# Designing a nanobody against the ribosomal subunit interface protein

The target is the ribosomal subunit interface protein from Bacilli, possibly just one domain of it.

Target sequence: MIKYSIRGENIEVTEAIREYVETKLSKVEKYFNEEQELDTRVNLKVYREKTAKVEVTILIDSITLRAEDVSQDMYGSIDLVVDKIERQIRKNKTKIAKKYREKFQQVKFSQQNLRLSQMKKQ

Starting nanobody, numbered sequentially along the chain: QVQLVESGGGSVQAGGSLRLSCAASGNTFIISAMGWFRQAPGKEREGVAALNTSDGSTYYADSVKGRFTVSLDNAKNTVYLQMNSLKPEDTALYYCAAMVYFGRPLLLKPKFYDYWGQGTQVTVSA

A model of the two together, with the target as the first chain:
Amino acid sequence: MIKYSIRGENIEVTEAIREYVETKLSKVEKYFNEEQELDTRVNLKVYREKTAKVEVTILIDSITLRAEDVSQDMYGSIDLVVDKIERQIRKNKTKIAKKYREKFQQVKFSQQNLRLSQMKKQ
Amino acid sequence: QVQLVESGGGSVQAGGSLRLSCAASGNTFIISAMGWFRQAPGKEREGVAALNTSDGSTYYADSVKGRFTVSLDNAKNTVYLQMNSLKPEDTALYYCAAMVYFGRPLLLKPKFYDYWGQGTQVTVSA
């Protein structure tokens, strides 16, 4: 599940670009379980020369994924940033899975110890 | 905030010409592209022509290439649509629109335009 924080530095976040960002970034949800929360920050900036910057940061299970792009095509830069994020997910697949498993194993271990403690009292 | 006002619509016979104008006012420096769109009764709004305000690049729907020309007067913040060799099929309500964030493949797609004029009617009789 993605939690979006989308903001524009010195320019408004239009309905069109908000929808585009959310639609494109939703593609990354397929790499994660529904219970995992992706805290996602998107910064949009336009410079005086009509050059645009897109900056995306995703925080999940203390792992940070970040990408940016600068071009004169804001919508094209969003596409490139999403591709860069997907590449980072694939590159870090083992690390991300390990962090999730450590969380899951910790819960399982606690449940097992509770069961063992209850059995000893019998 | 941006306001757009179209003018120059009217009735002409097939083969005639019209020139539409769209005056932009307000915070116009945020505009990255200007586009012309049209909507005939019972049809969806479609892109006709668009212009990148930074480099002057122009884009046209296939149905109007060679007949229509979009241009910009930066000093007046006014975009024009010169329509030549008009056909009855060109009859529609014509809209001017402005795009804040530039997207090259999106220039003829209405949903990526952020500000819209009220429209000016063009009627082409056989």
């Amino acid at each position: 599940m993605i939690k979006y924080s989308i903001r524009g530095e010195n320019i408004e976040v239009t309905e069109a670009i908000r929808e585009y960002v959310e639609t494109k970034l939703s593609k990354v949800e397929k790499y994660f379980n529904e219970e995992q929360e992706l805290d996602t920050r998107v910064n949009l900036k336009v410079y005086r020369e009509k050059t645009a910057k897109v900056e995306v940061t995703i925080l999940i299970d203390s792992i940070t994924l970040r990408a940016e792009d600068v071009s004169q095509d804001m919508y094209g830069s969003i596409d490139l940033v999403v591709d860069k994020i997907e590449r980072q997910i694939r590159k870090n697949k083992t690390k991300i899975a390990k962090k999730y498993r450590e969380k899951f194993q910790q819960v399982k271990f606690s449940q097992q110890n509770l069961r063992l403690s209850q059995m000893k009292k019998q | 905030q941006v306001q757009l006002v179209e003018s120059g619509g009217g009735s002409v016979q097939a083969g005639g010409s019209l020139r539409l104008s769209c005056a932009a006012s307000g915070n116009t420096f945020i505009i990255s592209a200007m586009g012309w769109f049209r909507q005939a009764p019972g049809k969806e709004r479609e892109g006709v022509a668009a212009l990148n305000t930074s480099d002057g690049s122009t884009y046209y729907a296939d149905s109007v290439k060679g007949r229509f020309t979009v241009s910009l007067d930066n000093a007046k913040n006014t975009v024009y649509l010169q329509m030549n060799s008009l056909k009855p099929e060109d009859t529609a309500l014509y809209y001017c629109a402005a795009m804040v964030y530039f997207g090259r493949p999106l220039l003829l797609k209405p949903k990526f335009y952020d500000y819209w004029g009220q429209g000016t009617q063009v009627t082409v009789s056989a």

All structures and binding effects described here are computed predictions, not measurements.

## The binder loops near Lys50

Problem: The parent, meaning the best design so far, is the starting nanobody. What does Phe29Gln/Ser32Glu in CDR1 do to it?

Solution: The variant is predicted to bind far worse, and the parent stays. Binder Phe29 hydrogen-bonds through its backbone to target Lys50, which Ser32 only grazes. Glutamate might seem a good partner for lysine, but the model finds no reliable placement for the variant. Since glutamine keeps the backbone groups, a change in loop shape is one possible cause.

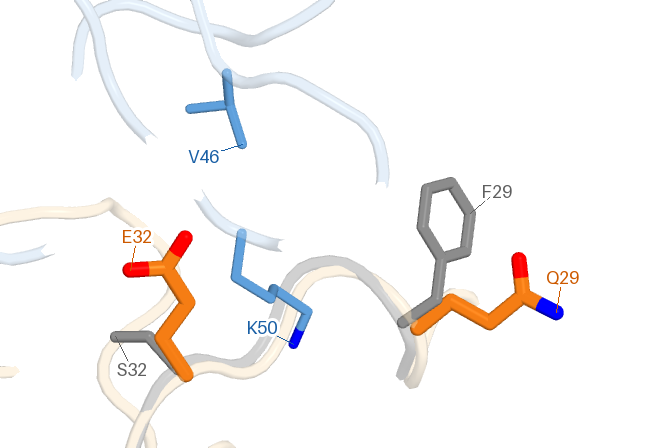
Phe29Gln/Ser32Glu laid onto the parent's pose near target Val46 and Lys50, with old side chains gray, new ones orange and target residues blue. Throughout, dashed lines are the polar contacts of just the one model drawn; a bond that most other predictions lack is treated as absent in the text.

Problem: How does Phe29Leu/Asp114Glu, spanning CDR1 and CDR3, compare with the parent?

Solution: By the model, it is much less likely to bind, so neither swap is kept. Besides the Phe29 backbone bond to target Lys50, the parent has Asp114 lying against target Thr14 and hydrogen-bonding to it. The variant has no dependable pose. Glutamate keeps the charge but reaches farther, which may spoil a close fit, though the lost ring at 29 could also matter.

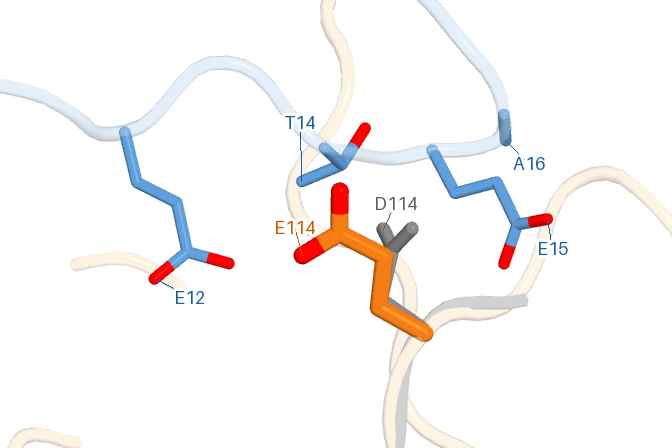
Asp114Glu laid onto the parent's pose, beside target Glu12, Thr14, Glu15 and Ala16.

Problem: What follows from Ser54Thr/Phe102Met, in CDR2 and CDR3?

Solution: Predicted binding is far worse, and the parent is unchanged. Binder Ser54 merely brushes target Lys50. Phe102 rests on target Asp73 and forms backbone-to-backbone hydrogen bonds with Met74 and Tyr75. The variant cannot be placed with confidence. Trading a rigid ring for a flexible chain at this well-engaged position is the likelier cause, but the swap is not tested alone.

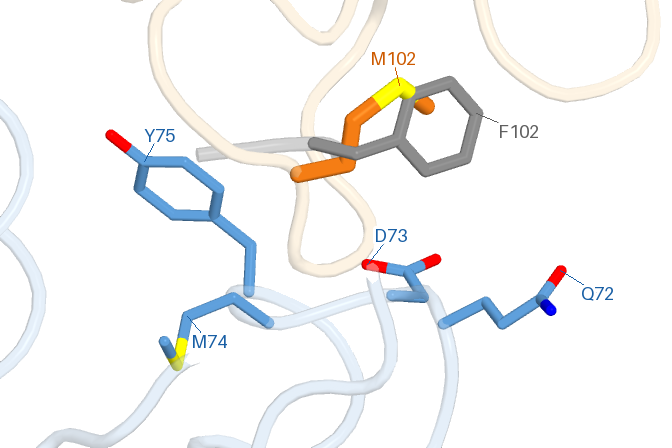
Phe102Met laid onto the parent's pose, with target Gln72, Asp73, Met74 and Tyr75.

## CDR3 around Asp73 and Tyr75

Problem: How does the design respond to the neighboring swaps Phe102Leu/Gly103Asp?

Solution: The variant is far less likely to bind, by the model, and is dropped. In the parent, Phe102 sits on target Asp73, and Gly103 lightly touches Asp73 and Tyr75. No trustworthy pose remains. Leucine removes the ring, while aspartate brings negative charge near the acidic Asp73 and restricts the backbone more than glycine does. Either swap could be responsible.

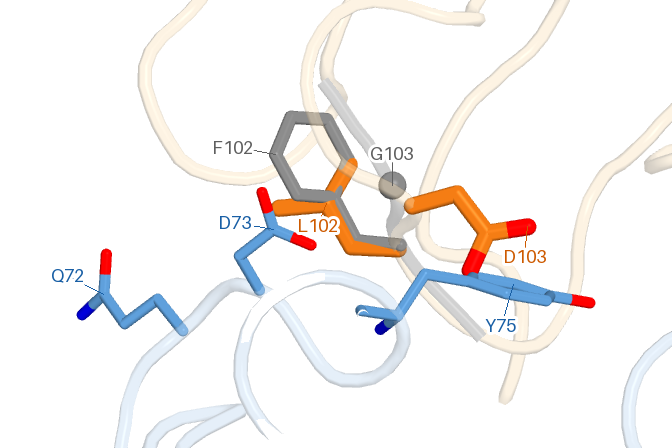
Phe102Leu/Gly103Asp laid onto the parent's pose, near target Gln72, Asp73 and Tyr75.

Problem: What is the effect of Tyr101Pro/Arg104Met in CDR3?

Solution: This variant is predicted to bind much worse and is not kept. Binder Tyr101 nestles among target Ile11, Thr14, Ile17, Val46, Met74 and Tyr75, and hydrogen-bonds to the Glu12 backbone. Arg104 makes a backbone hydrogen bond to target Asp73. The model cannot settle on a complex for the variant. Proline is probably too small for this largely hydrophobic pocket, and methionine also removes a positive charge near Asp73.

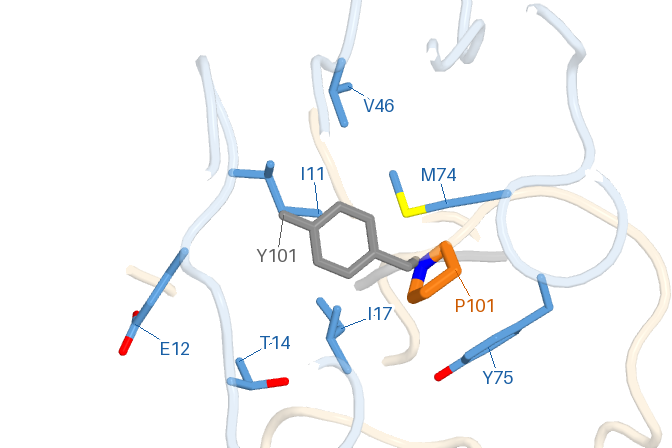
Tyr101Pro among target Ile11, Glu12, Thr14, Ile17, Val46, Met74 and Tyr75.

Problem: Ile31Trp/Gly103His puts rings into CDR1 and CDR3. How does it fare?

Solution: The model makes it much less likely to bind, so the parent stands. Binder Ile31 has a backbone hydrogen bond to target Lys50, and Gly103 skims Asp73 and Tyr75. The variant's placement is uncertain. Both swaps add bulk, which could crowd the interface or reshape the loops.

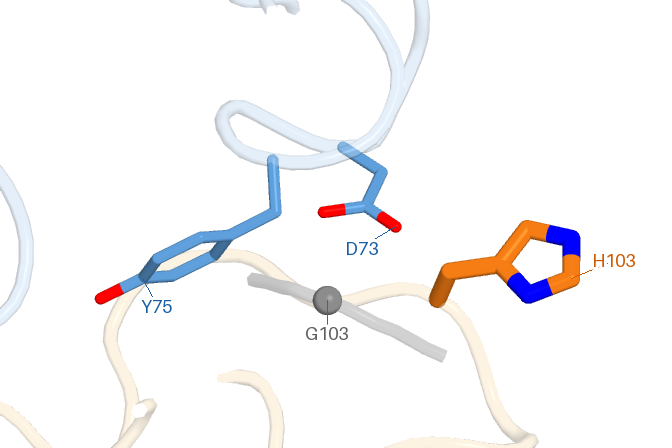
Gly103His beside target Asp73 and Tyr75.

Problem: What does the model make of Phe102Trp/Gly103Pro?

Solution: It predicts far worse binding, and both swaps are discarded. Without a reliable pose, nothing shows that the parent's contacts with target Asp73, Met74 and Tyr75 survive. Tryptophan is aromatic but larger than phenylalanine, and proline stiffens the backbone. Gly103 has now given way to aspartate, histidine and proline with similar outcomes, suggesting that the loop needs glycine's small size or flexibility, although each variant carries another swap.

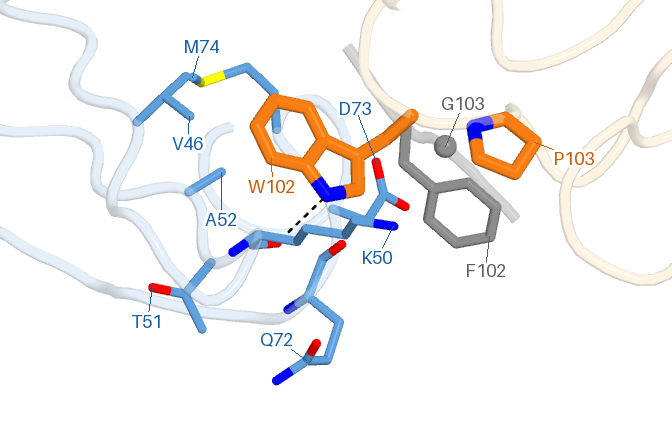
Phe102Trp/Gly103Pro with nearby target residues including Lys50, Gln72, Asp73 and Met74.

## CDR1 and the flanks of CDR3

Problem: What happens with Ile30Arg/Tyr113Arg, at CDR1 and CDR3 positions that make no steady target contact?

Solution: The variant is predicted to bind far better and becomes the parent. Arg30 forms a salt bridge with target Glu12, while Arg113 still has no lasting contact. Packing shifts elsewhere too. Binder Met99 gains target Tyr75, and Pro105 gains Tyr75 and Gly76. Binder Val100 loses Ile11, and Tyr101 and Phe112 lose Tyr75. The new charge pair is a plausible source of the gain, but an indirect role for Arg113 cannot be excluded.

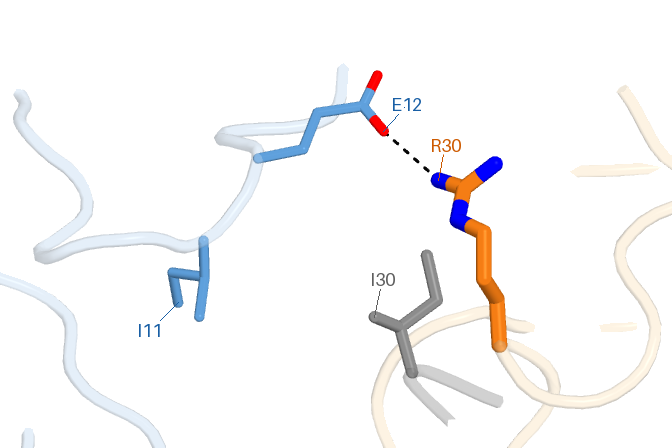
Ile30Arg beside target Ile11 and Glu12.

Problem: On this parent, what does Phe102Leu/Leu106Ser do?

Solution: Binding is predicted to be much worse, so the variant is set aside. Phe102 still lies on target Asp73 in the parent, and Leu106 packs against target Tyr20 and Tyr75. The variant yields no convincing complex. Small, polar serine is probably a poor substitute against those rings, and leucine again removes the ring at 102.

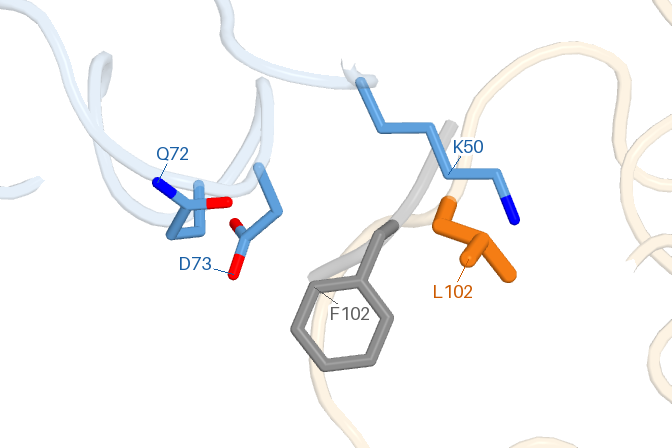
Phe102Leu near target Lys50, Gln72 and Asp73.

Problem: Phe102Tyr/Phe112Tyr adds a hydroxyl to each of these CDR3 rings. What is the result?

Solution: By the model, the variant is more likely to bind, and it is the new parent. Tyr102 preserves the packing on target Asp73 and the backbone bonds to Met74 and Tyr75. At 112, phenylalanine lies against Glu19 and Tyr20 on a target helix, and tyrosine also reaches Ala16. Keeping the ring shapes may preserve the fit, but no new hydrogen bond appears, and neither swap can be credited alone.

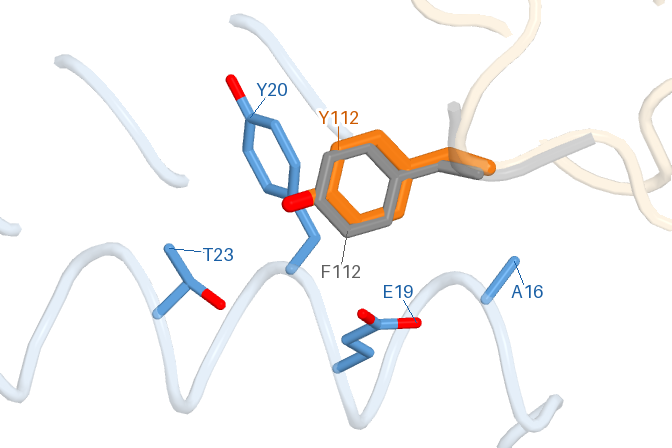
Phe112Tyr against target Ala16, Glu19, Tyr20 and Thr23.

Problem: How does Ile31Arg/Ser32Ala in CDR1 compare?

Solution: It is predicted to bind worse, and the parent remains. Here binder Ile31 only grazes target Lys50, and Arg31 makes no steady contact. Neither serine nor alanine at 32 engages the target. Such small contact changes explain little, though repulsion between arginine and Lys50 is conceivable.

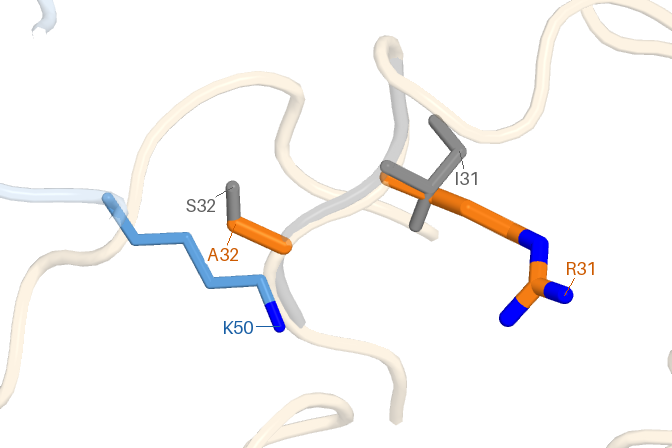
Ile31Arg/Ser32Ala near target Lys50.

## CDR3 along the target's helices

Problem: What comes of the CDR3 swaps Tyr101Ile/Leu106Val?

Solution: The variant is far less likely to bind, by the model, and is rejected. In this parent, Tyr101 fills its pocket, again touching target Tyr75 and still bonding to the Glu12 backbone. Leu106 leans on target Tyr20 and Tyr75. The variant has no well-defined pose. Both replacements are hydrophobic but smaller, suggesting that reach and shape matter as well as greasiness.

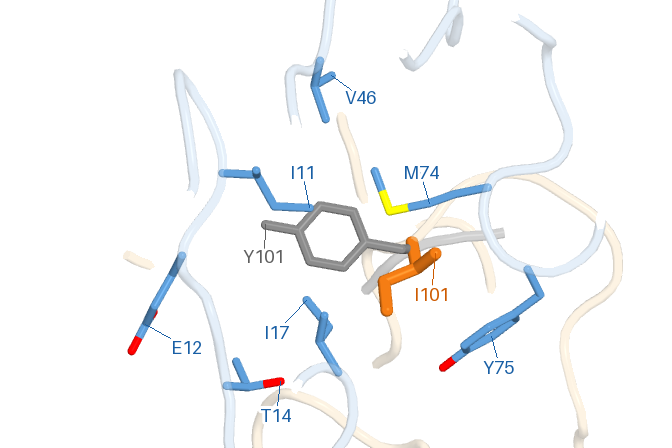
Tyr101Ile among target Ile11, Glu12, Thr14, Ile17, Val46, Met74 and Tyr75.

Problem: Met99Trp/Tyr101Val enlarges one CDR3 side chain and shrinks another. How does it do?

Solution: The prediction is for much worse binding, and the parent holds. Binder Met99 rests on target Tyr75, beside the pocket occupied by Tyr101. The variant cannot be positioned reliably. Tryptophan may crowd Tyr75, while valine, like proline and isoleucine, lacks tyrosine's long ring and hydroxyl. That shared loss points to Tyr101 as an anchor, though it is never changed alone.

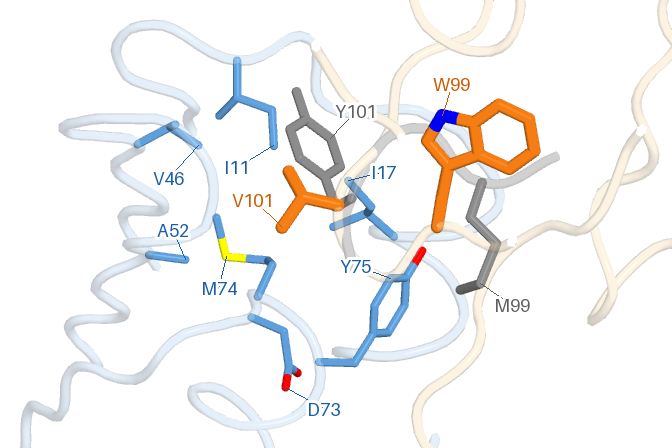
Met99Trp/Tyr101Val with target residues including Ile11, Ile17, Val46, Met74 and Tyr75.

Problem: What does Pro105Glu/Tyr112Phe in CDR3 do to the parent?

Solution: This variant is predicted to bind better and takes over as parent. Binder Pro105 only brushes target Tyr20, Asp73, Gly76 and Asp79, and Glu105 has no steady contact. Phe112 covers target Ala16, Glu19 and Tyr20 just as tyrosine does, so that packing needs no hydroxyl. The contacts do not explain the gain. Removing proline might let the loop relax, but the swaps are not separated.

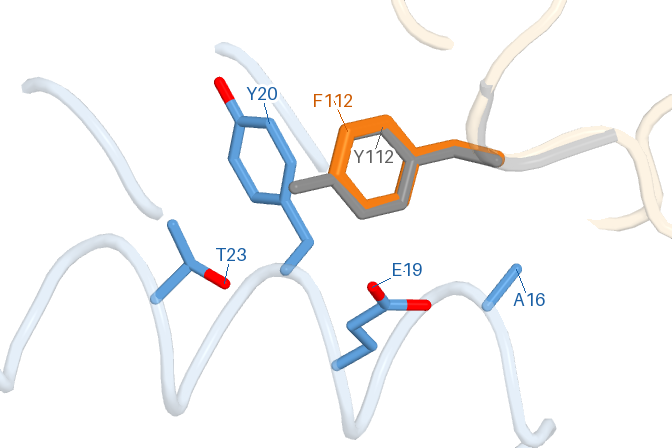
Tyr112Phe against target Ala16, Glu19, Tyr20 and Thr23.

Problem: How does Tyr102Lys/Phe112Tyr fare against this parent?

Solution: By the model, it is much less likely to bind, and neither swap is carried forward. Lys102 keeps the packing on target Asp73 and the backbone bonds to Met74 and Tyr75, and adds a hydrogen bond to the Gln72 backbone. Tyr112 retains the helix contacts. Binder Tyr101 loses target Tyr75, but that also happens in the favorable Ile30Arg/Tyr113Arg variant, so the contacts leave the drop unexplained. Because an earlier parent accommodates Tyr112, losing the ring at 102 is the likelier cause.

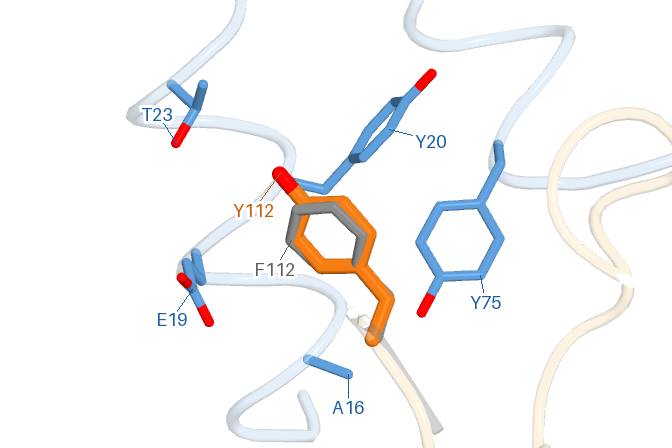
Phe112Tyr with target Ala16, Glu19, Tyr20, Thr23 and Tyr75.

## The whole interface

The best design carries Ile30Arg/Phe102Tyr/Pro105Glu/Tyr113Arg. It has a confidently modelled interface and is predicted to bind far better than the starting nanobody.

Final sequence: QVQLVESGGGSVQAGGSLRLSCAASGNTFRISAMGWFRQAPGKEREGVAALNTSDGSTYYADSVKGRFTVSLDNAKNTVYLQMNSLKPEDTALYYCAAMVYYGRELLLKPKFRDYWGQGTQVTVSA

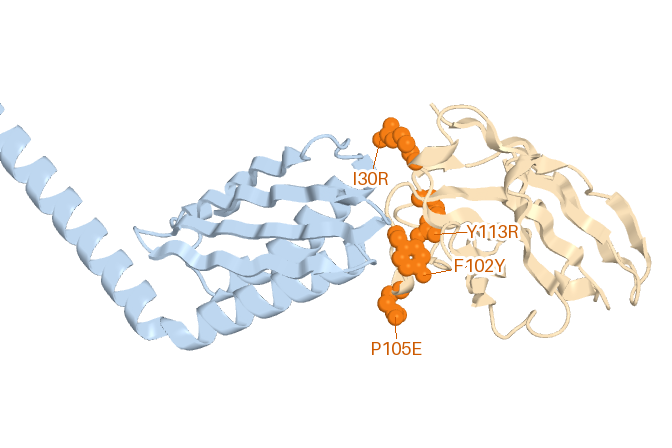
The final complex, with the target pale blue, the binder pale orange and side chains that differ from the start as orange spheres.

The predictions favor an interface carried mainly by CDR3, though paired swaps make each preference an inference. Binder position 101 suits tyrosine, which fills the pocket of target Ile11, Thr14, Ile17, Val46, Met74 and Tyr75 and bonds to the Glu12 backbone. Position 102 suits tyrosine or phenylalanine over target Asp73, with its backbone paired to Met74 and Tyr75, followed by glycine at 103.

Hydrophobic side chains flank this core: binder Met99 on target Tyr75, Val100 on Thr14, Leu106 on Tyr20 and Tyr75, and a ring at 112 on Ala16, Glu19 and Tyr20. Positive side chains meet the target's acids, with Arg30 bridging to Glu12 and Lys111 to Glu19. Binder Asp114 hydrogen-bonds to target Thr14, while Ile31 and Arg104 make backbone bonds to Lys50 and Asp73 respectively.

The predictions weigh against shrinking Tyr101 or Leu106, replacing Gly103, or putting tryptophan or a non-aromatic side chain at 102. They also give no support to replacing Phe29, Ile31 or Ser32, or to lengthening Asp114. They favor preserving the aromatic core and pairing charges at its rim.